Target, a DUF1836 domain-containing protein from Atopobiaceae: MRHDGGDDMGEKGQRDGGSRPLEAVSAELRARMASLHIMRIAEMPRIELYLDQVLSIVGDELSFMALPGEDLLTGSMVNNYVKQHLVPAPERRRYTRRHVATLIYVCAFKRVFSISEVKSLYDACVSRGVDVAGTYDELARVLERTVAGRFSGDGSLVRPMPLVSLLDASGAEVAPDLAELMSAGVEAVADKVFVEQTLALG

Starting binder, a nanobody (VHH): EVQLVESGGGLVQPGGSLRLSCTASGMTSSRHSRGWYRQAPGNQRELAATILSSGLPLYADSVKGRFTISRDKNTVYLQMNSLKPEDTAVYYCHLDEPVNETEDIEYWGQGTQVTVSS

Structure prediction before any mutation:
């Protein structure tokens, strides 16, 4: 006997949908974020890339955080990041997987932090022997899981927050203090995405 | 093991069109990219077009606007329009899939000749 649980809830005339509470994340938005995937380095093109291809790749990868009509990365922004030594200069106008990875990091964190903060954190990691490539894949994993978790739609669930591990070239963990900052940064980015996307689509 | 089955190609006059297809099977990851590279006599193999795992297409500058890559399930298609003699090459179906988060493996088709002759 399926009890009243299957009722269409004769309360259909209850709270009119004339106003959308902020807690009402659409099912479509929740599903999109639940399936969020950020390319790991092995999924990126092996070929050297021109700037327009880099813009397309990074823009597509970070579309989940873009507001309607927003370009998260432009050619002038890339040129500016190169001038500020946040991103290596391209060789003969060619970009690599490492450039794409660094730009994904920069664009995501710049959502919340200033360029100087993003650069200081990056430089501190490098000075401590962090392997940027291996750490990027960890960052991508943690970011996609943290965003998906933020949009899960069950505010009552308590779950362990994923943490970023900073790795040296041998794969050993290093700099746990910077790993804590990086993990906090990822949470801040996920919260910013949650607020902005919920208000824009919600 | 990944298997790539190519079809299409042939001889066409300048300004003509051809459509290549490549059906893939045996992939172990859904996060693979697929496309075509081409090799003219005496040259290195170069990208013509590819579709990334996200669905984003990338094109070489030399074919942009004339070639269109698309996919339908396990088959990718390369529509080649406004063909020029410079497009004459062997076109190889290409698939690149991750083995783990840091390594990937490339697979290649047997190649199909495209000849654009005046």

All structures and outcomes described here are model predictions rather than experimental results. Numbering runs sequentially along each chain, not by an antibody scheme, and residues are the binder's unless assigned to the target.

The site combines loops and helices. In the starting complex, CDR1 meets target His37 and Glu43, while the acidic CDR3 faces target Arg40, Ala42, Arg46 and Arg97. CDR2 lies across target Pro45 and the helical residues Gln53, Ser56, Ile57 and Asp60, and the framework reaches target Ile47 and Asp52. Each round mutates the parent sequence, meaning the best design so far.

The first round changes Ser33 to Asn in CDR1, and the variant shows improved predicted binding. Ser33 has no stable contact, whereas Asn33 hydrogen bonds to the backbone of target Glu43, probably because its amide reaches farther than a hydroxyl. Elsewhere, Asp96 now packs against target Arg46 and Leu52 leaves target Ile57. Asn33 is carried forward.

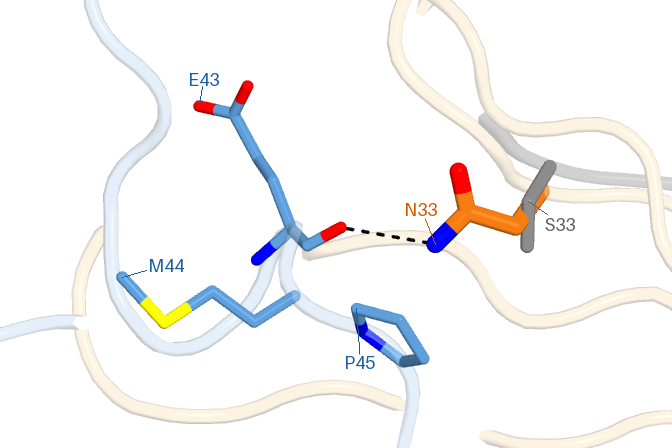
Ser33 to Asn beside target Glu43, Met44 and Pro45, with the old side chain gray, the new one orange and target residues blue. Throughout, dashed lines are the polar contacts of just the one model drawn; a bond that most other predictions lack is treated as absent in the text.

Round 2 pairs Glu101 to Asp with Glu103 to Val in CDR3. Benchmarked against the parent sequence, the variant ranks higher for predicted binding. In the parent, Glu101 merely sits near the like charge of target Asp137. Asp101 stays near that charge but packs on target Arg40 and Asp137, forms a salt bridge with Arg40, and makes a backbone-to-backbone hydrogen bond with target Ala42. Position 103 only grazes that alanine before and after. The shorter acid may seat the loop better, although neither mutation is tested alone. Both are kept.

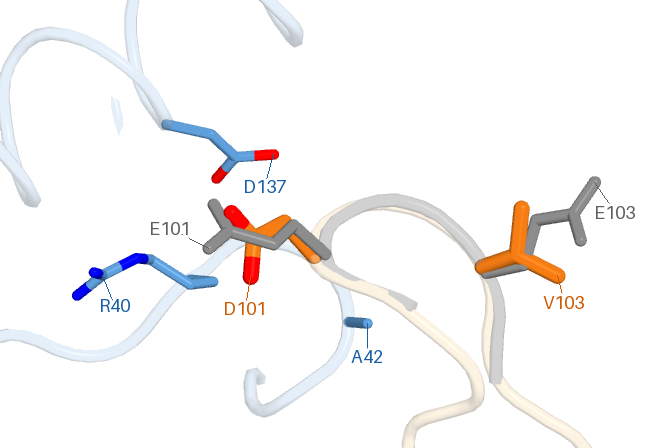
Glu101 to Asp and Glu103 to Val, with target Arg40, Ala42 and Asp137.

With Arg31 to Leu in CDR1, plus Val103 to Ile and Asp104 to Tyr in CDR3, the binder is predicted to grip the target far less tightly. No reliable pose emerges. The mutations remove Arg31, which rests on target His37 and Glu43, and the carboxylate that pairs with target Arg46 and Arg97. Uncharged, greasier side chains plausibly suit these charged surfaces poorly. The parent is retained.

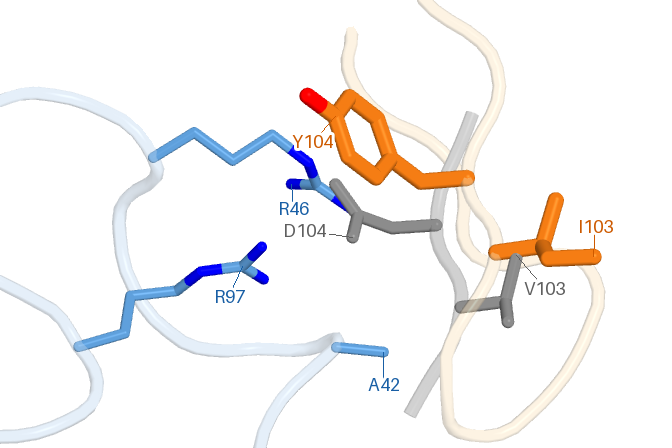
Asp104 to Tyr and Val103 to Ile, with target Ala42, Arg46 and Arg97.

Round 4 combines Pro98 to Ala, Val99 to Ile and Asp104 to Ser, all in CDR3, and shows improved computed binding. Ala98 keeps the proline's contact with target Ala42 but not with target Glu43, which now forms a salt bridge with Arg31. Position 99 makes no lasting contact in either form. Ser104 trades the aspartate's salt bridges for a hydrogen bond to target Arg46, preserving its backbone bond to that residue and its packing on target Ala42. This round cannot apportion the gain, and all three mutations enter the parent sequence.

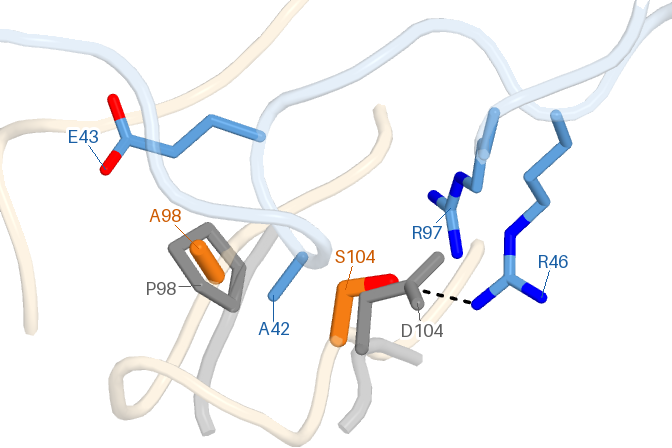
Asp104 to Ser and Pro98 to Ala, with target Ala42, Glu43, Arg46 and Arg97.

Against this new parent, Asp101 to Asn ranks lower for predicted binding. The amide keeps the packing and the backbone bond to target Ala42, but loses the salt bridge with target Arg40. Because the shapes are so similar, the charge pair appears to be worth more than relief from the like charge of nearby target Glu43. Asp101 stays.

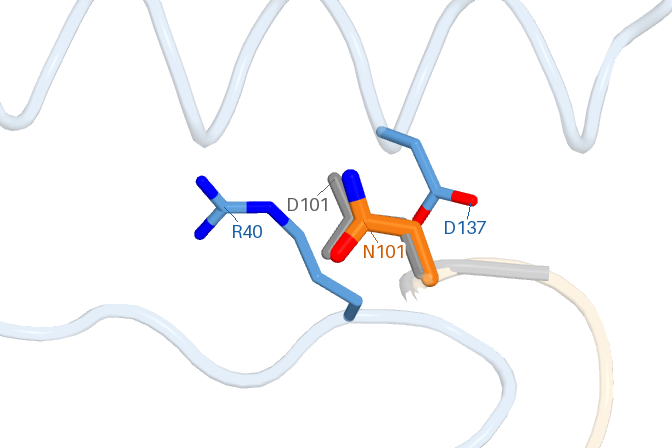
Asp101 to Asn, with target Arg40 and Asp137.

Round 6 introduces Arg31 to Lys, Tyr59 to Arg and Thr102 to Phe, one in each CDR, and the modelled grip is less tight. Lys31 packs on target His37 and Glu43 but lacks arginine's salt bridge to the latter. Position 59 keeps its backbone hydrogen bond to target Gln53, and position 102 remains at the fringe of the interface. The missing salt bridge is a plausible but unisolated cause, and the set is dropped.

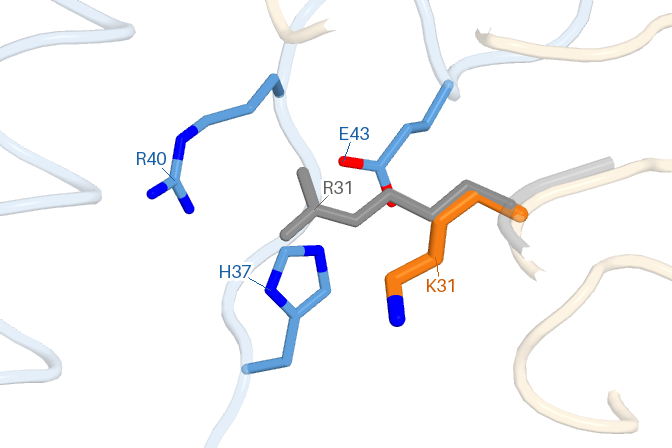
Arg31 to Lys, with target His37, Arg40 and Glu43.

The reversion of Ser104 to Asp shows essentially unchanged predicted binding. Salt bridges to target Arg46 and Arg97 return, while Asp96 loses its own to Arg46, so the two acids may compete for one partner. The tie suggests that the gain in round 4 owes more to positions 98 and 99, taken together, than to the serine. Ser104 remains in the parent.

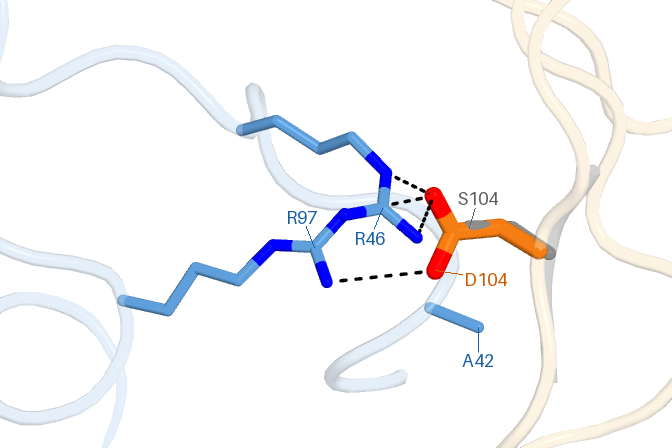
Ser104 to Asp, with target Ala42, Arg46 and Arg97.

Compared with the parent sequence, Leu52 to Phe in CDR2 ranks far lower for predicted binding. Leucine packs on target Pro45, and the ring adds target Met39 and Ile57, while Leu56 loses target Ser56 and Leu58 gains target Gln53. These contacts do not explain so large a drop, though the extra bulk may disturb how CDR2 sits. Leu52 is retained.

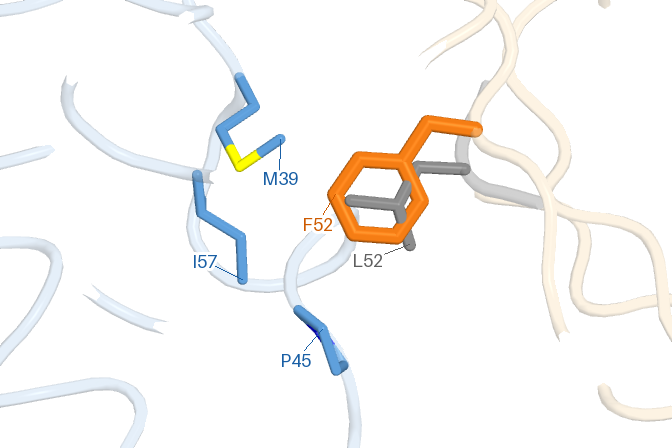
Leu52 to Phe, with target Met39, Pro45 and Ile57.

Round 9 makes Tyr59 to Ser in CDR2, with Asp96 to Trp and Glu106 to Ala in CDR3. This form is expected to hold the target much less tightly. Both acids lose their salt bridges to target Arg46: Trp96 packs on it and on target Pro45, while Ala106 makes no lasting contact. Ser59 keeps the backbone bond, but Leu52 leaves target Pro45, and Ala98 and Asp101 lose their hold on target Ala42. Stripping the arginine of its countercharges is a likely contributor. The variant is discarded.

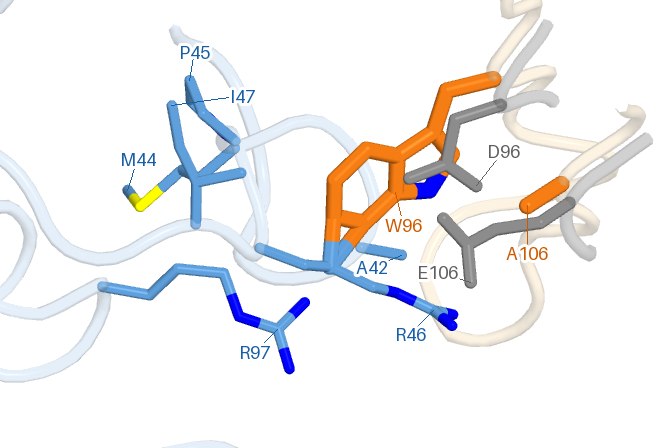
Asp96 to Trp and Glu106 to Ala, with target Ala42, Met44, Pro45, Arg46, Ile47 and Arg97.

The Leu56 to Ile variant, in CDR2, shows reduced predicted binding. Leucine spans target Ser56, Ile57 and Asp60, whereas isoleucine touches only Asp60. Branching closer to the backbone probably fits this helix face less well, and extra packing by Leu52 and Leu58 does not appear to compensate. The parent is unchanged.

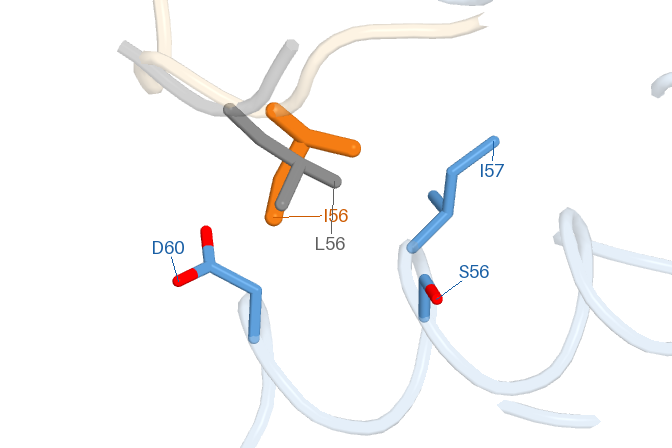
Leu56 to Ile, with target Ser56, Ile57 and Asp60.

Benchmarked against the parent, Ser104 to Glu ranks lower for computed binding. Glutamate forms salt bridges with target Arg46 and Arg97, but the backbone hydrogen bonds from position 104 to target Arg46 and from Asp101 to target Ala42 both disappear. Since aspartate is tolerated, the added length probably displaces the loop. Ser104 stays.

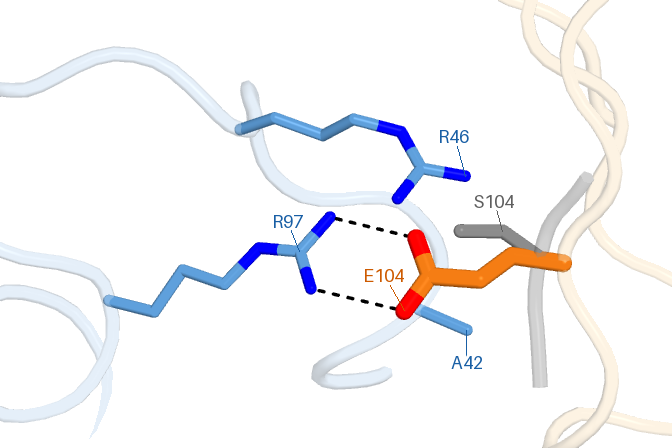
Ser104 to Glu, with target Ala42, Arg46 and Arg97.

Round 12 couples Asn33 to Gly with Ser104 to Ala, and the binder is predicted to grip less tightly. Glycine gives up the bond to the backbone of target Glu43, although Ser53 now hydrogen bonds to that residue. Ala104 keeps its backbone bond to target Arg46 but loses the hydroxyl's, and the Ala98 and Asp101 contacts with target Ala42 lapse. Either lost polar group could be responsible, and neither mutation is kept.

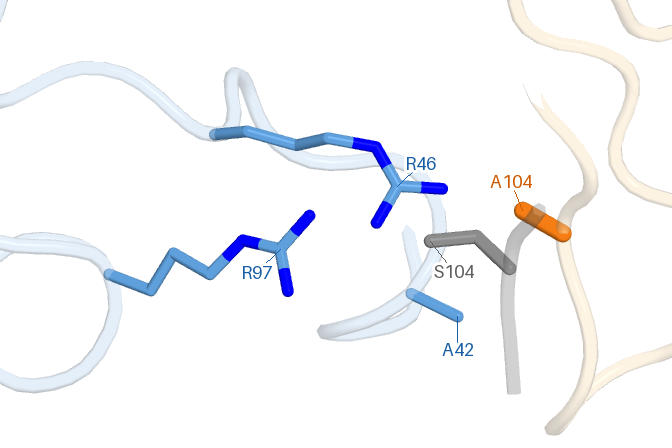
Ser104 to Ala, with target Ala42, Arg46 and Arg97.

The variant carrying Leu58 to His in CDR2 and Asp96 to Asn in CDR3 shows greatly reduced predicted binding, and cannot be placed on the target with confidence. In the parent, Leu58 packs on target Ile57 and Asp96 pairs with target Arg46. A polar ring at a hydrophobic contact and a neutralized acid could each do harm. The parent stands.

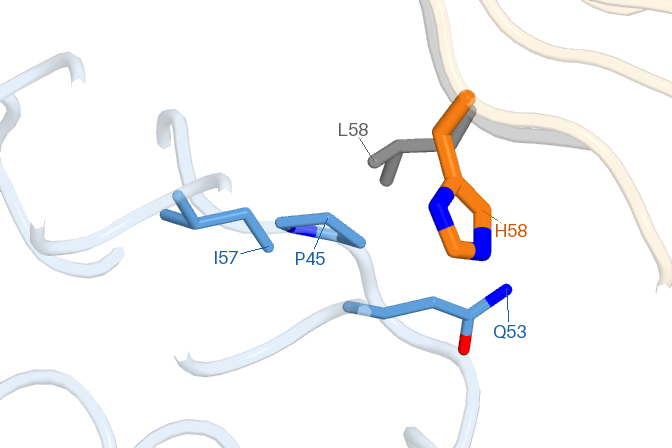
Leu58 to His, laid onto the earlier design's pose, with target Pro45, Gln53 and Ile57.

Relative to the parent sequence, Arg31 to Ser ranks far lower for predicted binding. Serine still touches target Glu43 and hydrogen bonds to it, but cannot form the salt bridge. Together with the leucine and lysine variants, this single mutation suggests that arginine's reach and guanidinium group matter here, despite the like charge of nearby target Arg40. Arg31 is retained.

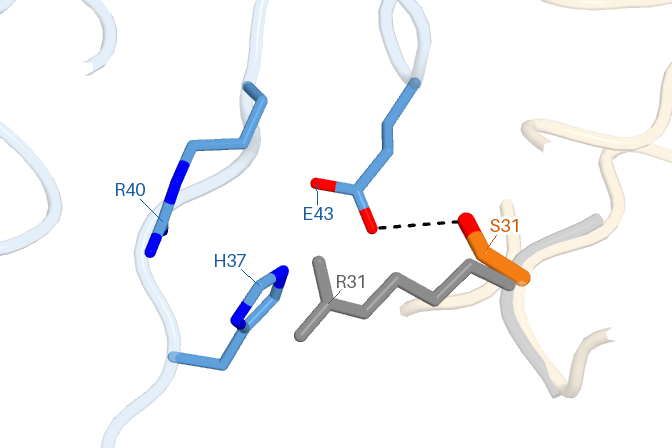
Arg31 to Ser, with target His37, Arg40 and Glu43.

The Leu56 to Phe form is modelled to grip less tightly. The ring covers the same target Ser56, Ile57 and Asp60, but neighboring Ser54 loses its hydrogen bond to that aspartate. New contacts from Leu58 and Thr102 do not appear to offset this. As with isoleucine, shape seems to count for more than hydrophobicity alone, and Leu56 stays.

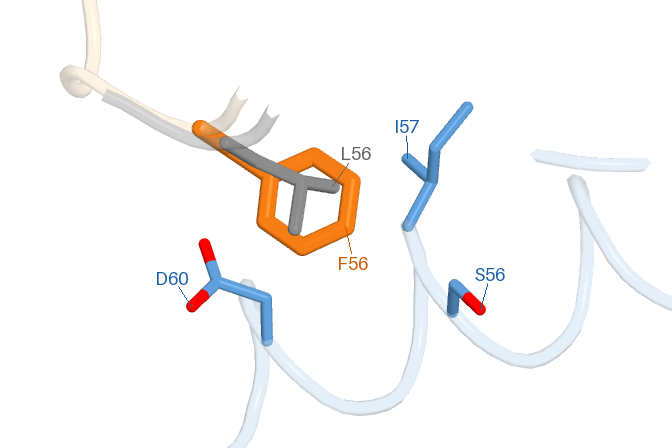
Leu56 to Phe, with target Ser56, Ile57 and Asp60.

Round 16 joins Leu52 to Phe with Ser104 to Met and shows sharply reduced predicted binding, with no dependable model of the complex. Methionine lacks the hydroxyl that bonds to target Arg46, but Phe52 alone already causes a large drop, so the methionine's share is unknown. Both mutations are dropped.

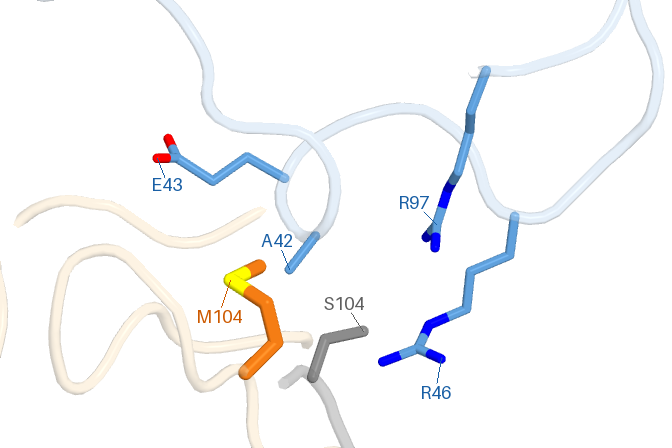
Ser104 to Met, with target Ala42, Glu43, Arg46 and Arg97.

Against the parent, Tyr59 to Glu with Ser104 to Arg ranks far lower for predicted binding, and the pose is again uncertain. Arg104 would bring a long, positive side chain toward target Arg46 and Arg97, where repulsion is plausible. Tyr59 bonds to target Gln53 through its backbone, so the glutamate's effect is unclear. Neither is carried forward.

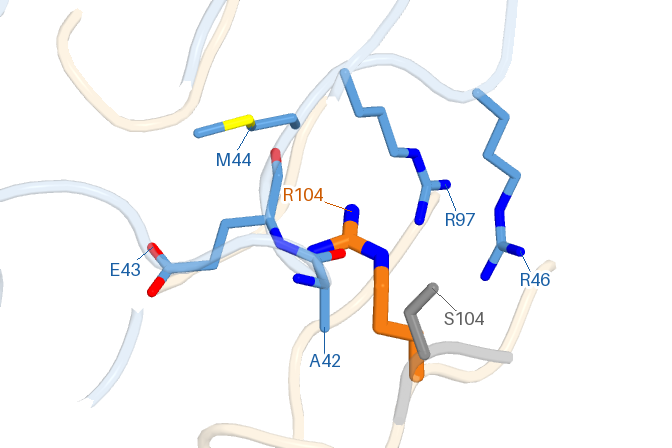
Ser104 to Arg, with target Ala42, Glu43, Met44, Arg46 and Arg97.

The best design overall comes from round 4 and carries Ser33 to Asn, Pro98 to Ala, Val99 to Ile, Glu101 to Asp, Glu103 to Val and Asp104 to Ser. Its interface is confidently modelled, and its predicted binding is far better than that of the starting nanobody.

Final sequence: EVQLVESGGGLVQPGGSLRLSCTASGMTSSRHNRGWYRQAPGNQRELAATILSSGLPLYADSVKGRFTISRDKNTVYLQMNSLKPEDTAVYYCHLDEAINDTVSIEYWGQGTQVTVSS

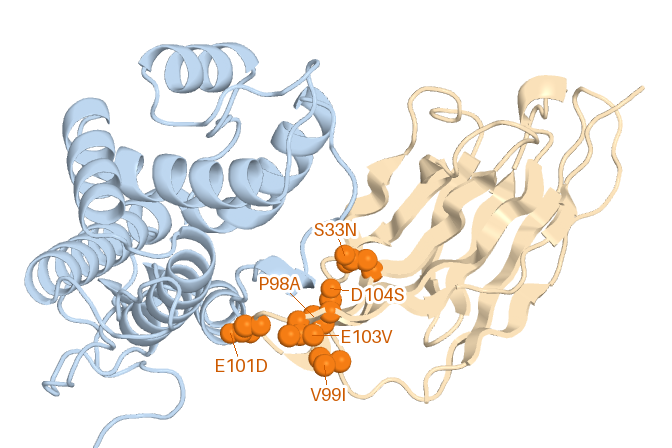
The whole final complex, with the target pale blue, the binder pale orange and side chains that differ from the start as orange spheres.

The predictions favor a binder that matches the charges and backbone of the target stretch from Arg40 to Arg46. Arg31 pairs with target Glu43, Asn33 bonds to that residue's backbone, and Asp101 pairs with target Arg40. Asp96 and Glu106 serve target Arg46, although their removal is tested only alongside other mutations. Position 104 does best with a short polar side chain, serine or aspartate, that preserves the backbone bonds of CDR3.

On the neighboring surface, the models favor leucines at positions 52 and 56 and, less certainly, 58, covering target Pro45, Ser56, Ile57 and Asp60. Ser54, the Tyr59 backbone and framework residues Tyr37, Leu47 and Lys64 complete the interface. The predictions argue against phenylalanine at 52 or 56, isoleucine at 56, long side chains at 104, replacing Arg31, and neutralizing the acids that face the target's arginines.